Biochemist: The target is a DUF1499 domain-containing protein from Prochlorococcus, possibly just one domain of it: MTDSKSGLSPCLNPLNCVFFQKEFEDVEKTFDQLVTIAQNIPRTNVLESNENYWKAVCRSLIFRFPDDLEILKIGKKIQIKSASRYGGGDLGVNGTRVGKLLTALEKLNS

The starting binder is a nanobody: DVQLVESGGGLVQPGGSLRLSCAASGFTFSDNTMGWFRQAPGKEREFIGAILRRDSGEYYADSEQGRFTISRDNSKNTLYLQMNSLRPEDTAVYYCAKLLTKDYGTLGRPEVDYWGQGTLVTVSS

Modelled complex:
């Protein structure tokens, strides 16, 4: 339990889930930047936050169903997973959320 | 001309591992997002995951419990798919693809620019 995650679990349904990962030179800085960006996403309620892991529930304006957004720092990698709790398809909401998060990170570091 | 040639397929026992390779030519490999798909008999072609241009990360949409890992070697213009803990239901033709995605945009099922020829993976005892 003290090492409860060796990594974020893979997507169960690819139609409503996106799993992203990348190695970063400064994972500590990157994690902090991503968490700061993610906390400011509209309609986001933080569920868990520690030095290696961040999780929140996000709701899109249109569907209002809950999506789980997770950010994990593991080794030199950051993993990001956005997944709907319900339904079959998500009309691209989870992929757009992660894409916008990563785009914002790039702008912060350019 | 763009060419994508997969290799490394074959017959493997359940629980085994395979590494597929995709040799790419005809375009600037490192500046293009690449992906893996598979098609099992009687099923639609399924997106496994993609590795983004300029070493900008990778993402996965398959339901296979993280058993598959995508990587690339830009110096060899080669895309890889490492498959572990193989099961009979992984039996499929595996395709390398050059994708139209140019930035993060929306990280979902991508549109394909060019398909490889495919390599058959058979998982059977």
């Amino acid at each position: 339990m003290t090492d409860s995650k060796s990594g974020l679990s893979p997507c169960l349904n690819p139609l409503n889930c996106v799993f992203f990962q990348k190695e970063f030179e400064d994972v500590e800085k990157t994690f902090d930047q991503l968490v700061t960006i993610a906390q400011n996403i509209p309609r986001t309620n933080v569920l868990e936050s520690n030095e290696n892991y961040w999780k929140a529930v996000c709701r899109s304006l249109i569907f209002r169903f809950p999506d789980d957004l997770e950010i994990l720092k593991i080794g030199k990698k950051i993993q990001i997973k956005s997944a709907s709790r319900y339904g079959g398809g998500d009309l691209g909401v989870n992929g757009t959320r992660v894409g916008k998060l990563l785009t914002a990170l790039e702008k912060l570091n350019s | 001309d763009v060419q994508l040639v997969e290799s490394g397929g074959g017959l493997v026992q359940p629980g085994g591992s395979l590494r597929l390779s995709c040799a790419a030519s005809g375009f600037t490999f490192s500046d293009n997002t690449m992906g893996w798909f598979r098609q099992a008999p009687g099923k639609e072609r399924e997106f496994i995951g993609a590795i983004l241009r300029r070493d900008s990360g990778e993402y996965y949409a398959d339901s296979e419990q993280g058993r598959f890992t995508i990587s690339r070697d830009n110096s060899k213009n080669t895309l890889y798919l490492q498959m572990n803990s193989l099961r009979p239901e992984d039996t499929a033709v595996y395709y390398c693809a050059k994708l139209l995605t140019k930035d993060y945009g929306t990280l979902g099922r991508p549109e394909v620019d060019y398909w490889g020829q495919g390599t058959l993976v058979t998982v059977s005892s």

Where does it sit?

Structural biologist: Across a target strand, C17 to K22, and a helix face running from G95 to E106. Binder E58 and Y60 make backbone hydrogen bonds with target Q21 and F19, while CDR3 covers the helix. Numbering is sequential along each chain, not by an antibody scheme. All structures and mutation effects here come from computation, not from experiment.

Biochemist: What do G105->E and P110->I, both in CDR3, do in the first round?

Structural biologist: Together they are predicted to be strongly beneficial. G105 only grazes the target helix, whereas the glutamate lies against target T103. Position 110 has no lasting contact before or after. Elsewhere, binder Y59 shifts from target F20 to V18, binder Q65 meets target P10 and F19, and binder T106 loses its packing against G95 and its hydrogen bond to T96. Neither mutation can be credited alone. Both carry forward into the new parent, the best design so far.

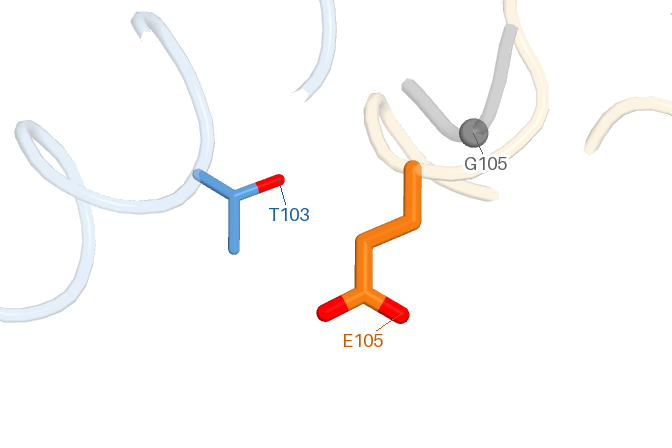
G105->E near target T103, with the old side chain gray, the new one orange and target residues blue. Each close-up shows one of several predicted models, with close polar atoms joined by dashes; the text follows the consensus of the predictions, so the two can differ.

Biochemist: What about Y104->P in CDR3?

Structural biologist: That is predicted to be strongly deleterious. The tyrosine bridges F20 on the target strand and G99, L102 and E106 on the helix. With proline, no reliable binding mode emerges, probably because it lacks the aromatic ring's reach and restricts the loop backbone.

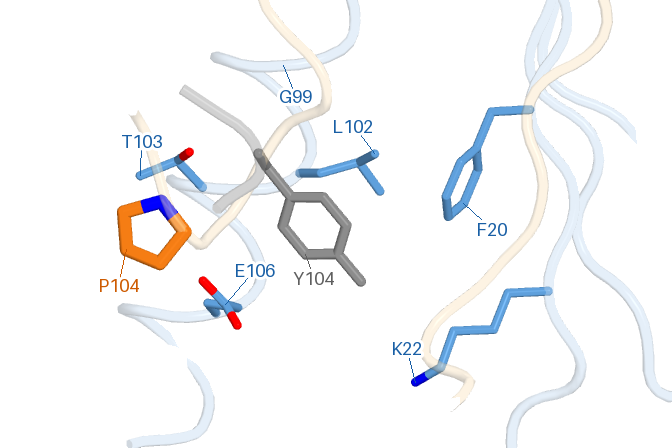
Y104->P overlaid on the parent's pose, with target F20, G99, L102 and E106.

Biochemist: And S56->V in CDR2?

Structural biologist: It is predicted to be highly deleterious. The serine only brushes target F20 and K22, yet the valine variant cannot be placed with confidence. A branched, nonpolar side chain may suit this turn poorly, but such faint contacts do not explain the result.

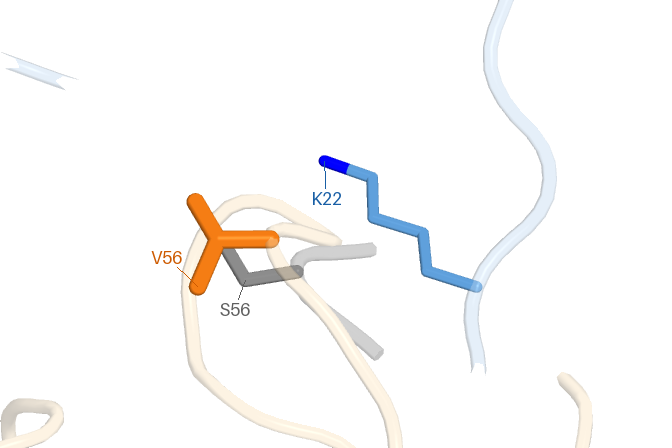
S56->V beside target K22.

Biochemist: How do L52->I and S56->Y fare together in CDR2?

Structural biologist: The pair is predicted to be strongly deleterious. Isoleucine settles against target F20, which leucine only skims, and tyrosine replaces serine's faint contacts with a hydrogen bond to target E106. However, binder Y104 loses its packing against E106. The new tyrosine may compete with it, so added contacts need not mean a better interface.

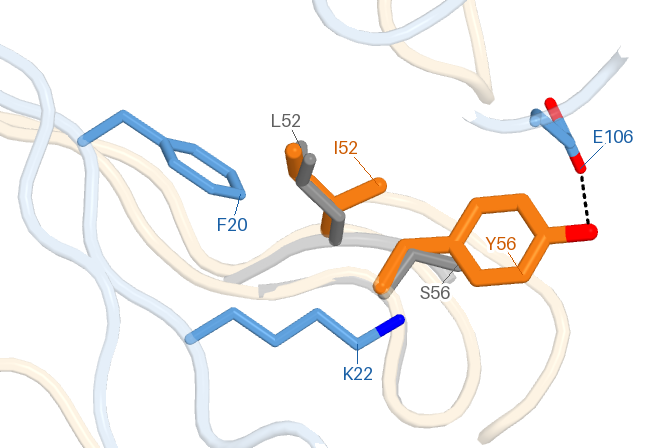
L52->I and S56->Y with target F20, K22 and E106.

Biochemist: What happens with Y59->R in CDR2 plus L107->R in CDR3?

Structural biologist: This round is predicted to be severely deleterious. In the parent, Y59 rests on target V18 and L107 on target G99, while the variant has no dependable pose. Charged groups are plausibly costly against these nonpolar surfaces, though the two effects cannot be separated.

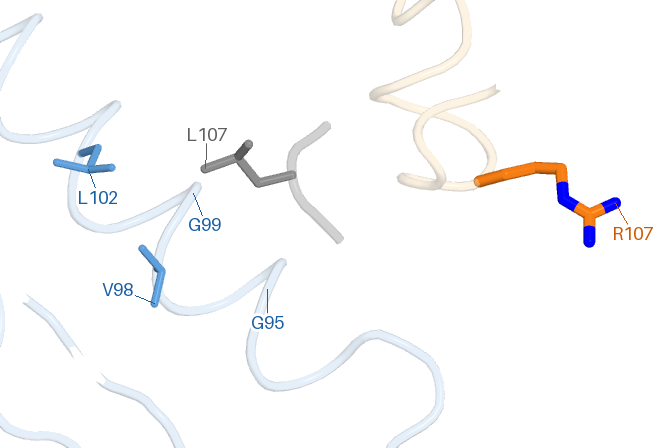
L107->R overlaid on the parent's pose, with target G95, V98, G99 and L102.

Biochemist: And the CDR2 neighbours S56->K and G57->I?

Structural biologist: They are predicted to be strongly deleterious. The original residues lightly touch the target strand around F20 to K22, and after mutation the complex is uncertain. Larger side chains could crowd the approach to the strand, or the turn could need glycine's flexibility.

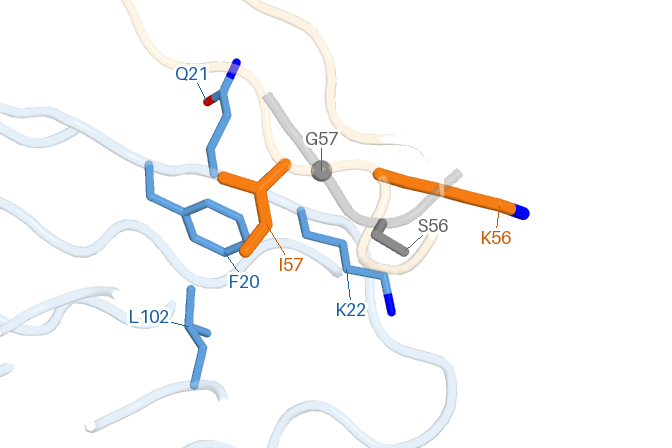
S56->K and G57->I overlaid on the parent's pose, with target F20, Q21, K22 and L102.

Biochemist: What comes of Y104->Q with L107->T in CDR3?

Structural biologist: The combination is predicted to be highly deleterious. Both parent residues lie against the target helix at G99, with Y104 also reaching F20, L102 and E106. The variant finds no convincing placement. Smaller, more polar side chains probably cover this largely hydrophobic patch less well.

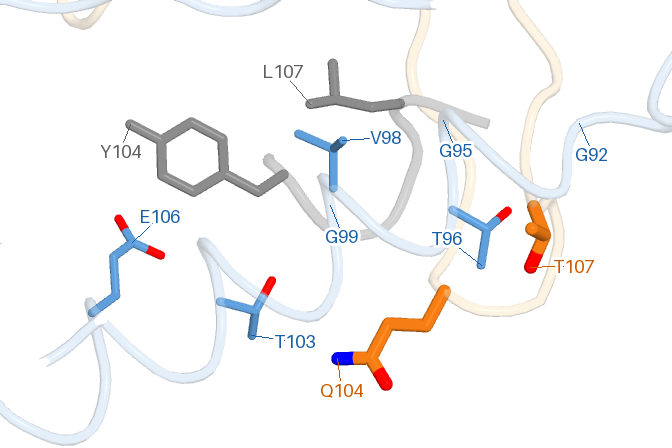
Y104->Q and L107->T overlaid on the parent's pose, with target G95, V98, G99, T103 and E106.

Biochemist: How about G108->P, further along CDR3?

Structural biologist: It is predicted to be strongly deleterious. Glycine just skirts target G92, G95 and T96. Proline presses against G95, but binder L107 loses target G99 and binder Q65 loses target F19. The rigid ring may gain its own contact by displacing others.

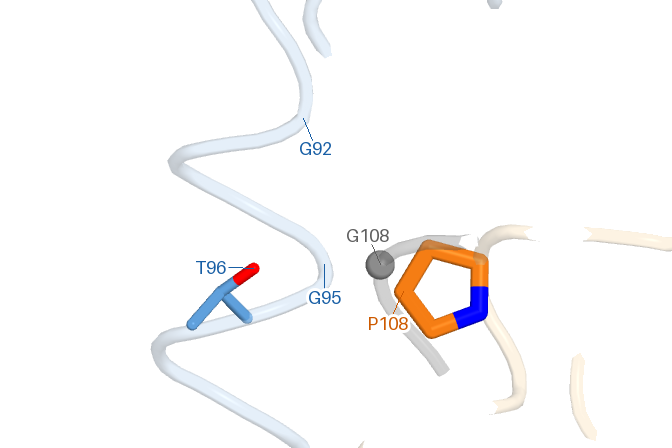
G108->P with target G92, G95 and T96.

Biochemist: What does Y104->H do?

Structural biologist: Histidine is predicted to be strongly deleterious. Tyrosine's bridge from target F20 to the helix gives way to an uncertain pose. Histidine is aromatic too, but smaller and more polar, which suggests that target F20 and L102 call for a more hydrophobic ring.

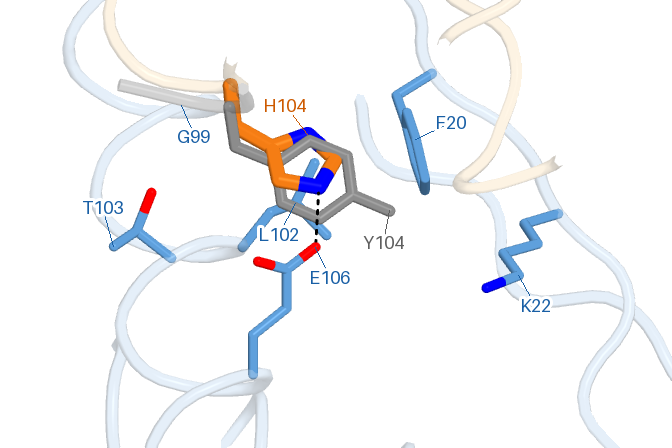
Y104->H with target F20, G99, L102 and E106.

Biochemist: And Y59->I in CDR2?

Structural biologist: This mutation is predicted to be deleterious, though less severely. Isoleucine contacts target F20 where tyrosine contacts V18. Binder A61 picks up target P14, and binder L107 moves from target G99 to G95. A branched hydrophobe seems to preserve the interface, but in a less favorable arrangement.

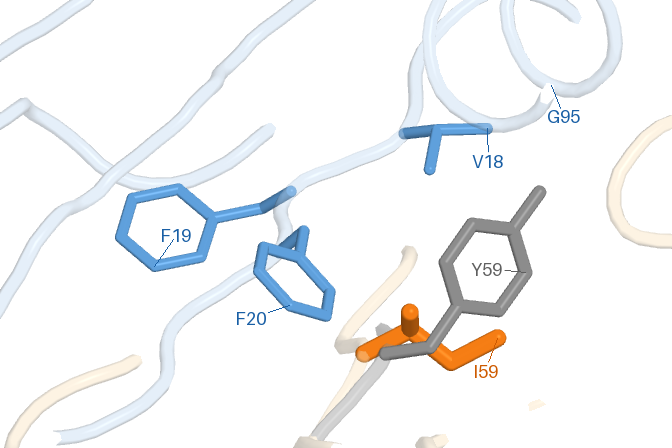
Y59->I with target V18, F19, F20 and G95.

Biochemist: What about Y59->N?

Structural biologist: Asparagine is predicted to be highly deleterious. The ring that lies on target V18 is gone, and the binder can no longer be positioned reliably. Compared with isoleucine, this suggests that nonpolar bulk matters at position 59.

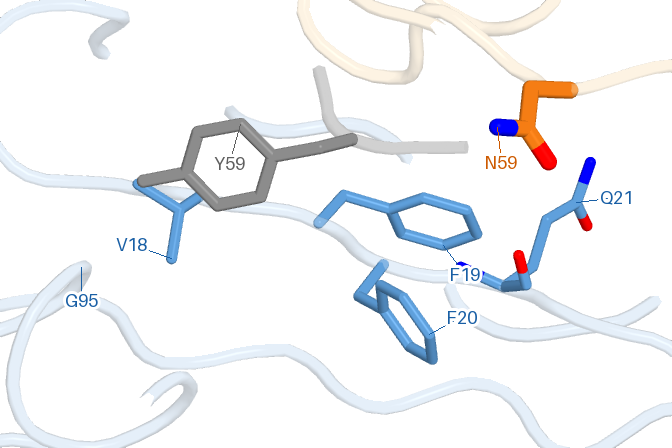
Y59->N overlaid on the parent's pose, with target V18, F19, F20, Q21 and G95.

Biochemist: How does L107->Q fare on its own?

Structural biologist: It is predicted to be strongly deleterious. Leucine sits over target G99, where the lack of a side chain leaves the helix surface open to close packing. Glutamine yields no trustworthy pose. It is similar in size, so its polarity is a likely cause.

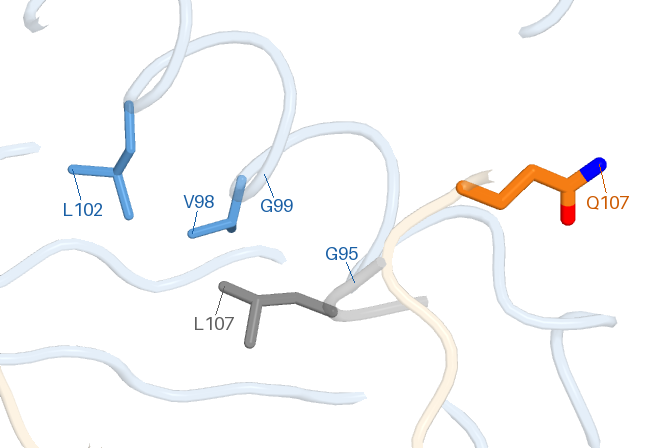
L107->Q overlaid on the parent's pose, with target G95, V98, G99 and L102.

Biochemist: And M34->I in CDR1?

Structural biologist: That is predicted to be beneficial, and it joins E105 and I110 in the new parent. Neither methionine nor isoleucine keeps contact with the target, but binder L52 now rests against target F20. This position usually points into the nanobody core, so it may adjust how CDR2 sits, although that is only an inference.

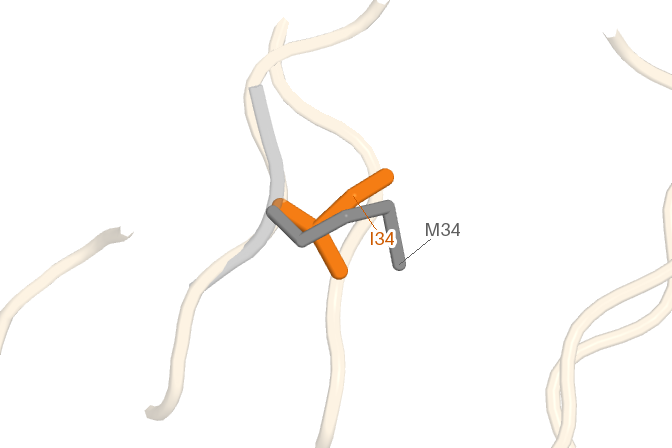
M34->I, with no target residue close enough to draw.

Biochemist: What is the effect of E58->G in CDR2?

Structural biologist: It is predicted to be strongly deleterious. Glutamate engages target Q21 through a backbone hydrogen bond, further hydrogen bonding and packing. Glycine keeps only the backbone bond. The side chain therefore appears to matter, and glycine may also loosen the paired strand.

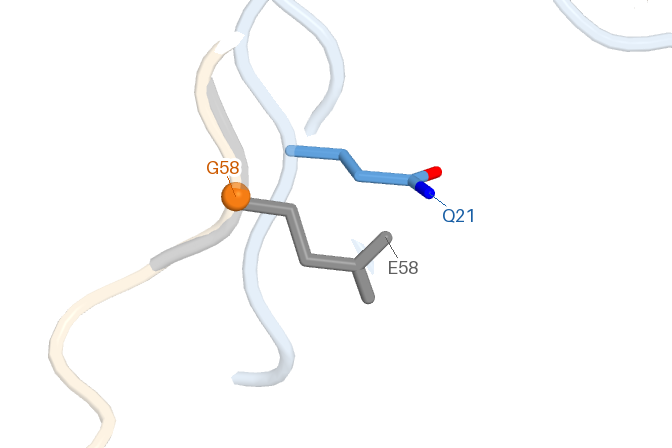
E58->G beside target Q21.

Biochemist: What about S56->D in CDR2 with G108->P in CDR3?

Structural biologist: This pair is predicted to be severely deleterious. In the parent, S56 grazes the target strand and G108 the region around target G95. The variant has no well-defined pose. Proline alone is already unfavorable in the earlier parent, so aspartate's share is unknown.

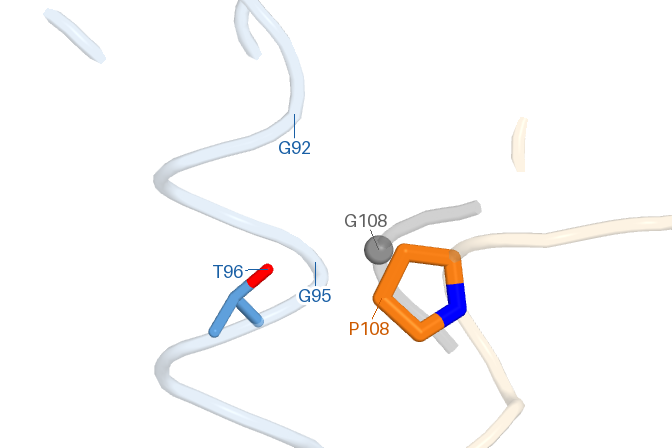
G108->P with target G92, G95 and T96.

Biochemist: And G57->I in CDR2 with L107->F in CDR3?

Structural biologist: Together they are predicted to be strongly deleterious. G57 skims target F20 to K22 and L107 covers target G99, but the variant cannot be placed reliably. Phenylalanine is still hydrophobic, so bulk at either site may be responsible. Neither mutation appears alone.

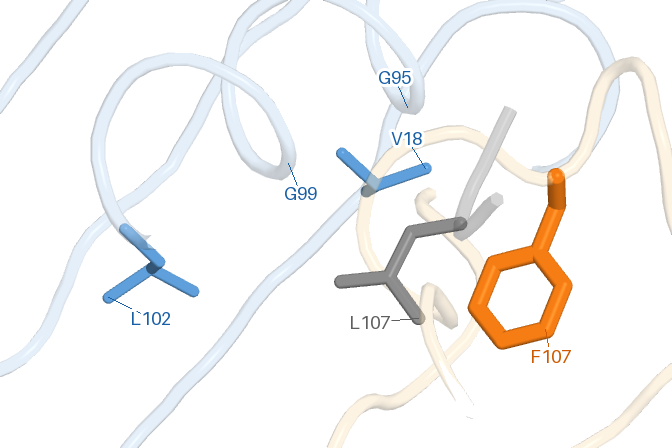
L107->F overlaid on the parent's pose, with target V18, G95, G99 and L102.

Biochemist: How does Y104->F turn out?

Structural biologist: It is predicted to be neutral, and the parent keeps its tyrosine. Phenylalanine retains the contacts with target G99, L102 and E106, though not F20. The hydroxyl seems dispensable, while the six-membered ring probably supplies what histidine and proline cannot.

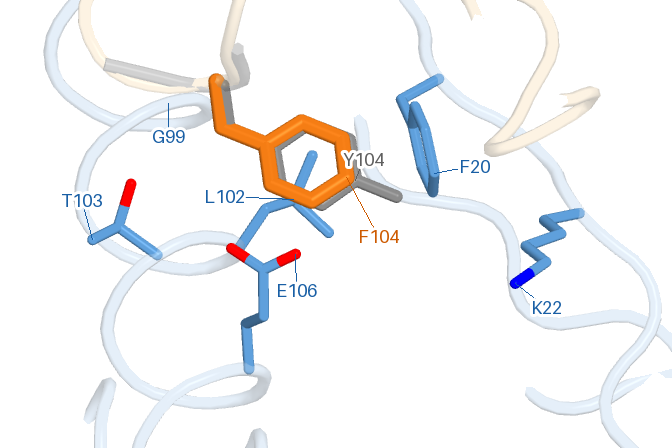
Y104->F with target F20, G99, L102 and E106.

Biochemist: Which design is best overall?

Structural biologist: The one carrying M34->I, G105->E and P110->I, which is predicted to be far better than the start and has a confidently modelled interface: DVQLVESGGGLVQPGGSLRLSCAASGFTFSDNTIGWFRQAPGKEREFIGAILRRDSGEYYADSEQGRFTISRDNSKNTLYLQMNSLRPEDTAVYYCAKLLTKDYETLGRIEVDYWGQGTLVTVSS

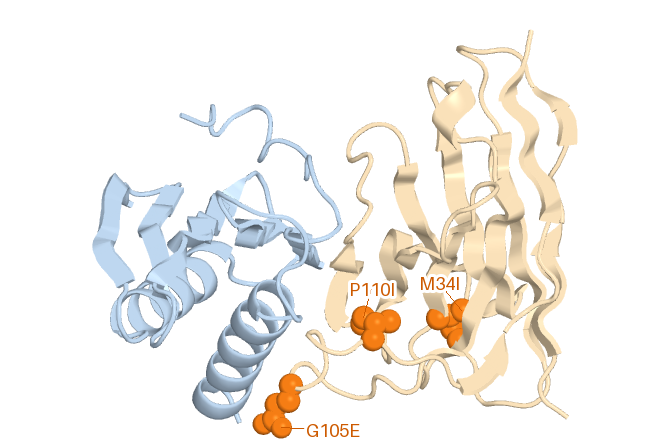
The whole final complex, with the target pale blue, the binder pale orange and side chains that differ from the start as orange spheres.

Biochemist: So what does this target want from a binder?

Structural biologist: The predictions favor pairing with its strand while covering the adjacent helix. Along the strand, that means backbone hydrogen bonds from binder E58 and Y60 to target Q21 and F19, with the glutamate side chain also engaging Q21, binder Y59 on target V18 and binder L52 on target F20. Over the helix, they favor tyrosine or phenylalanine at binder position 104 and leucine at 107. Binder E105, against target T103, is favored together with I110, and I34 appears to help indirectly.

They disfavor proline or histidine at binder position 104, glutamine at 107, smaller side chains at 59, glycine at 58 and proline at 108. They also favor leaving binder S56 and G57 as they are, although most of that evidence comes from paired mutations.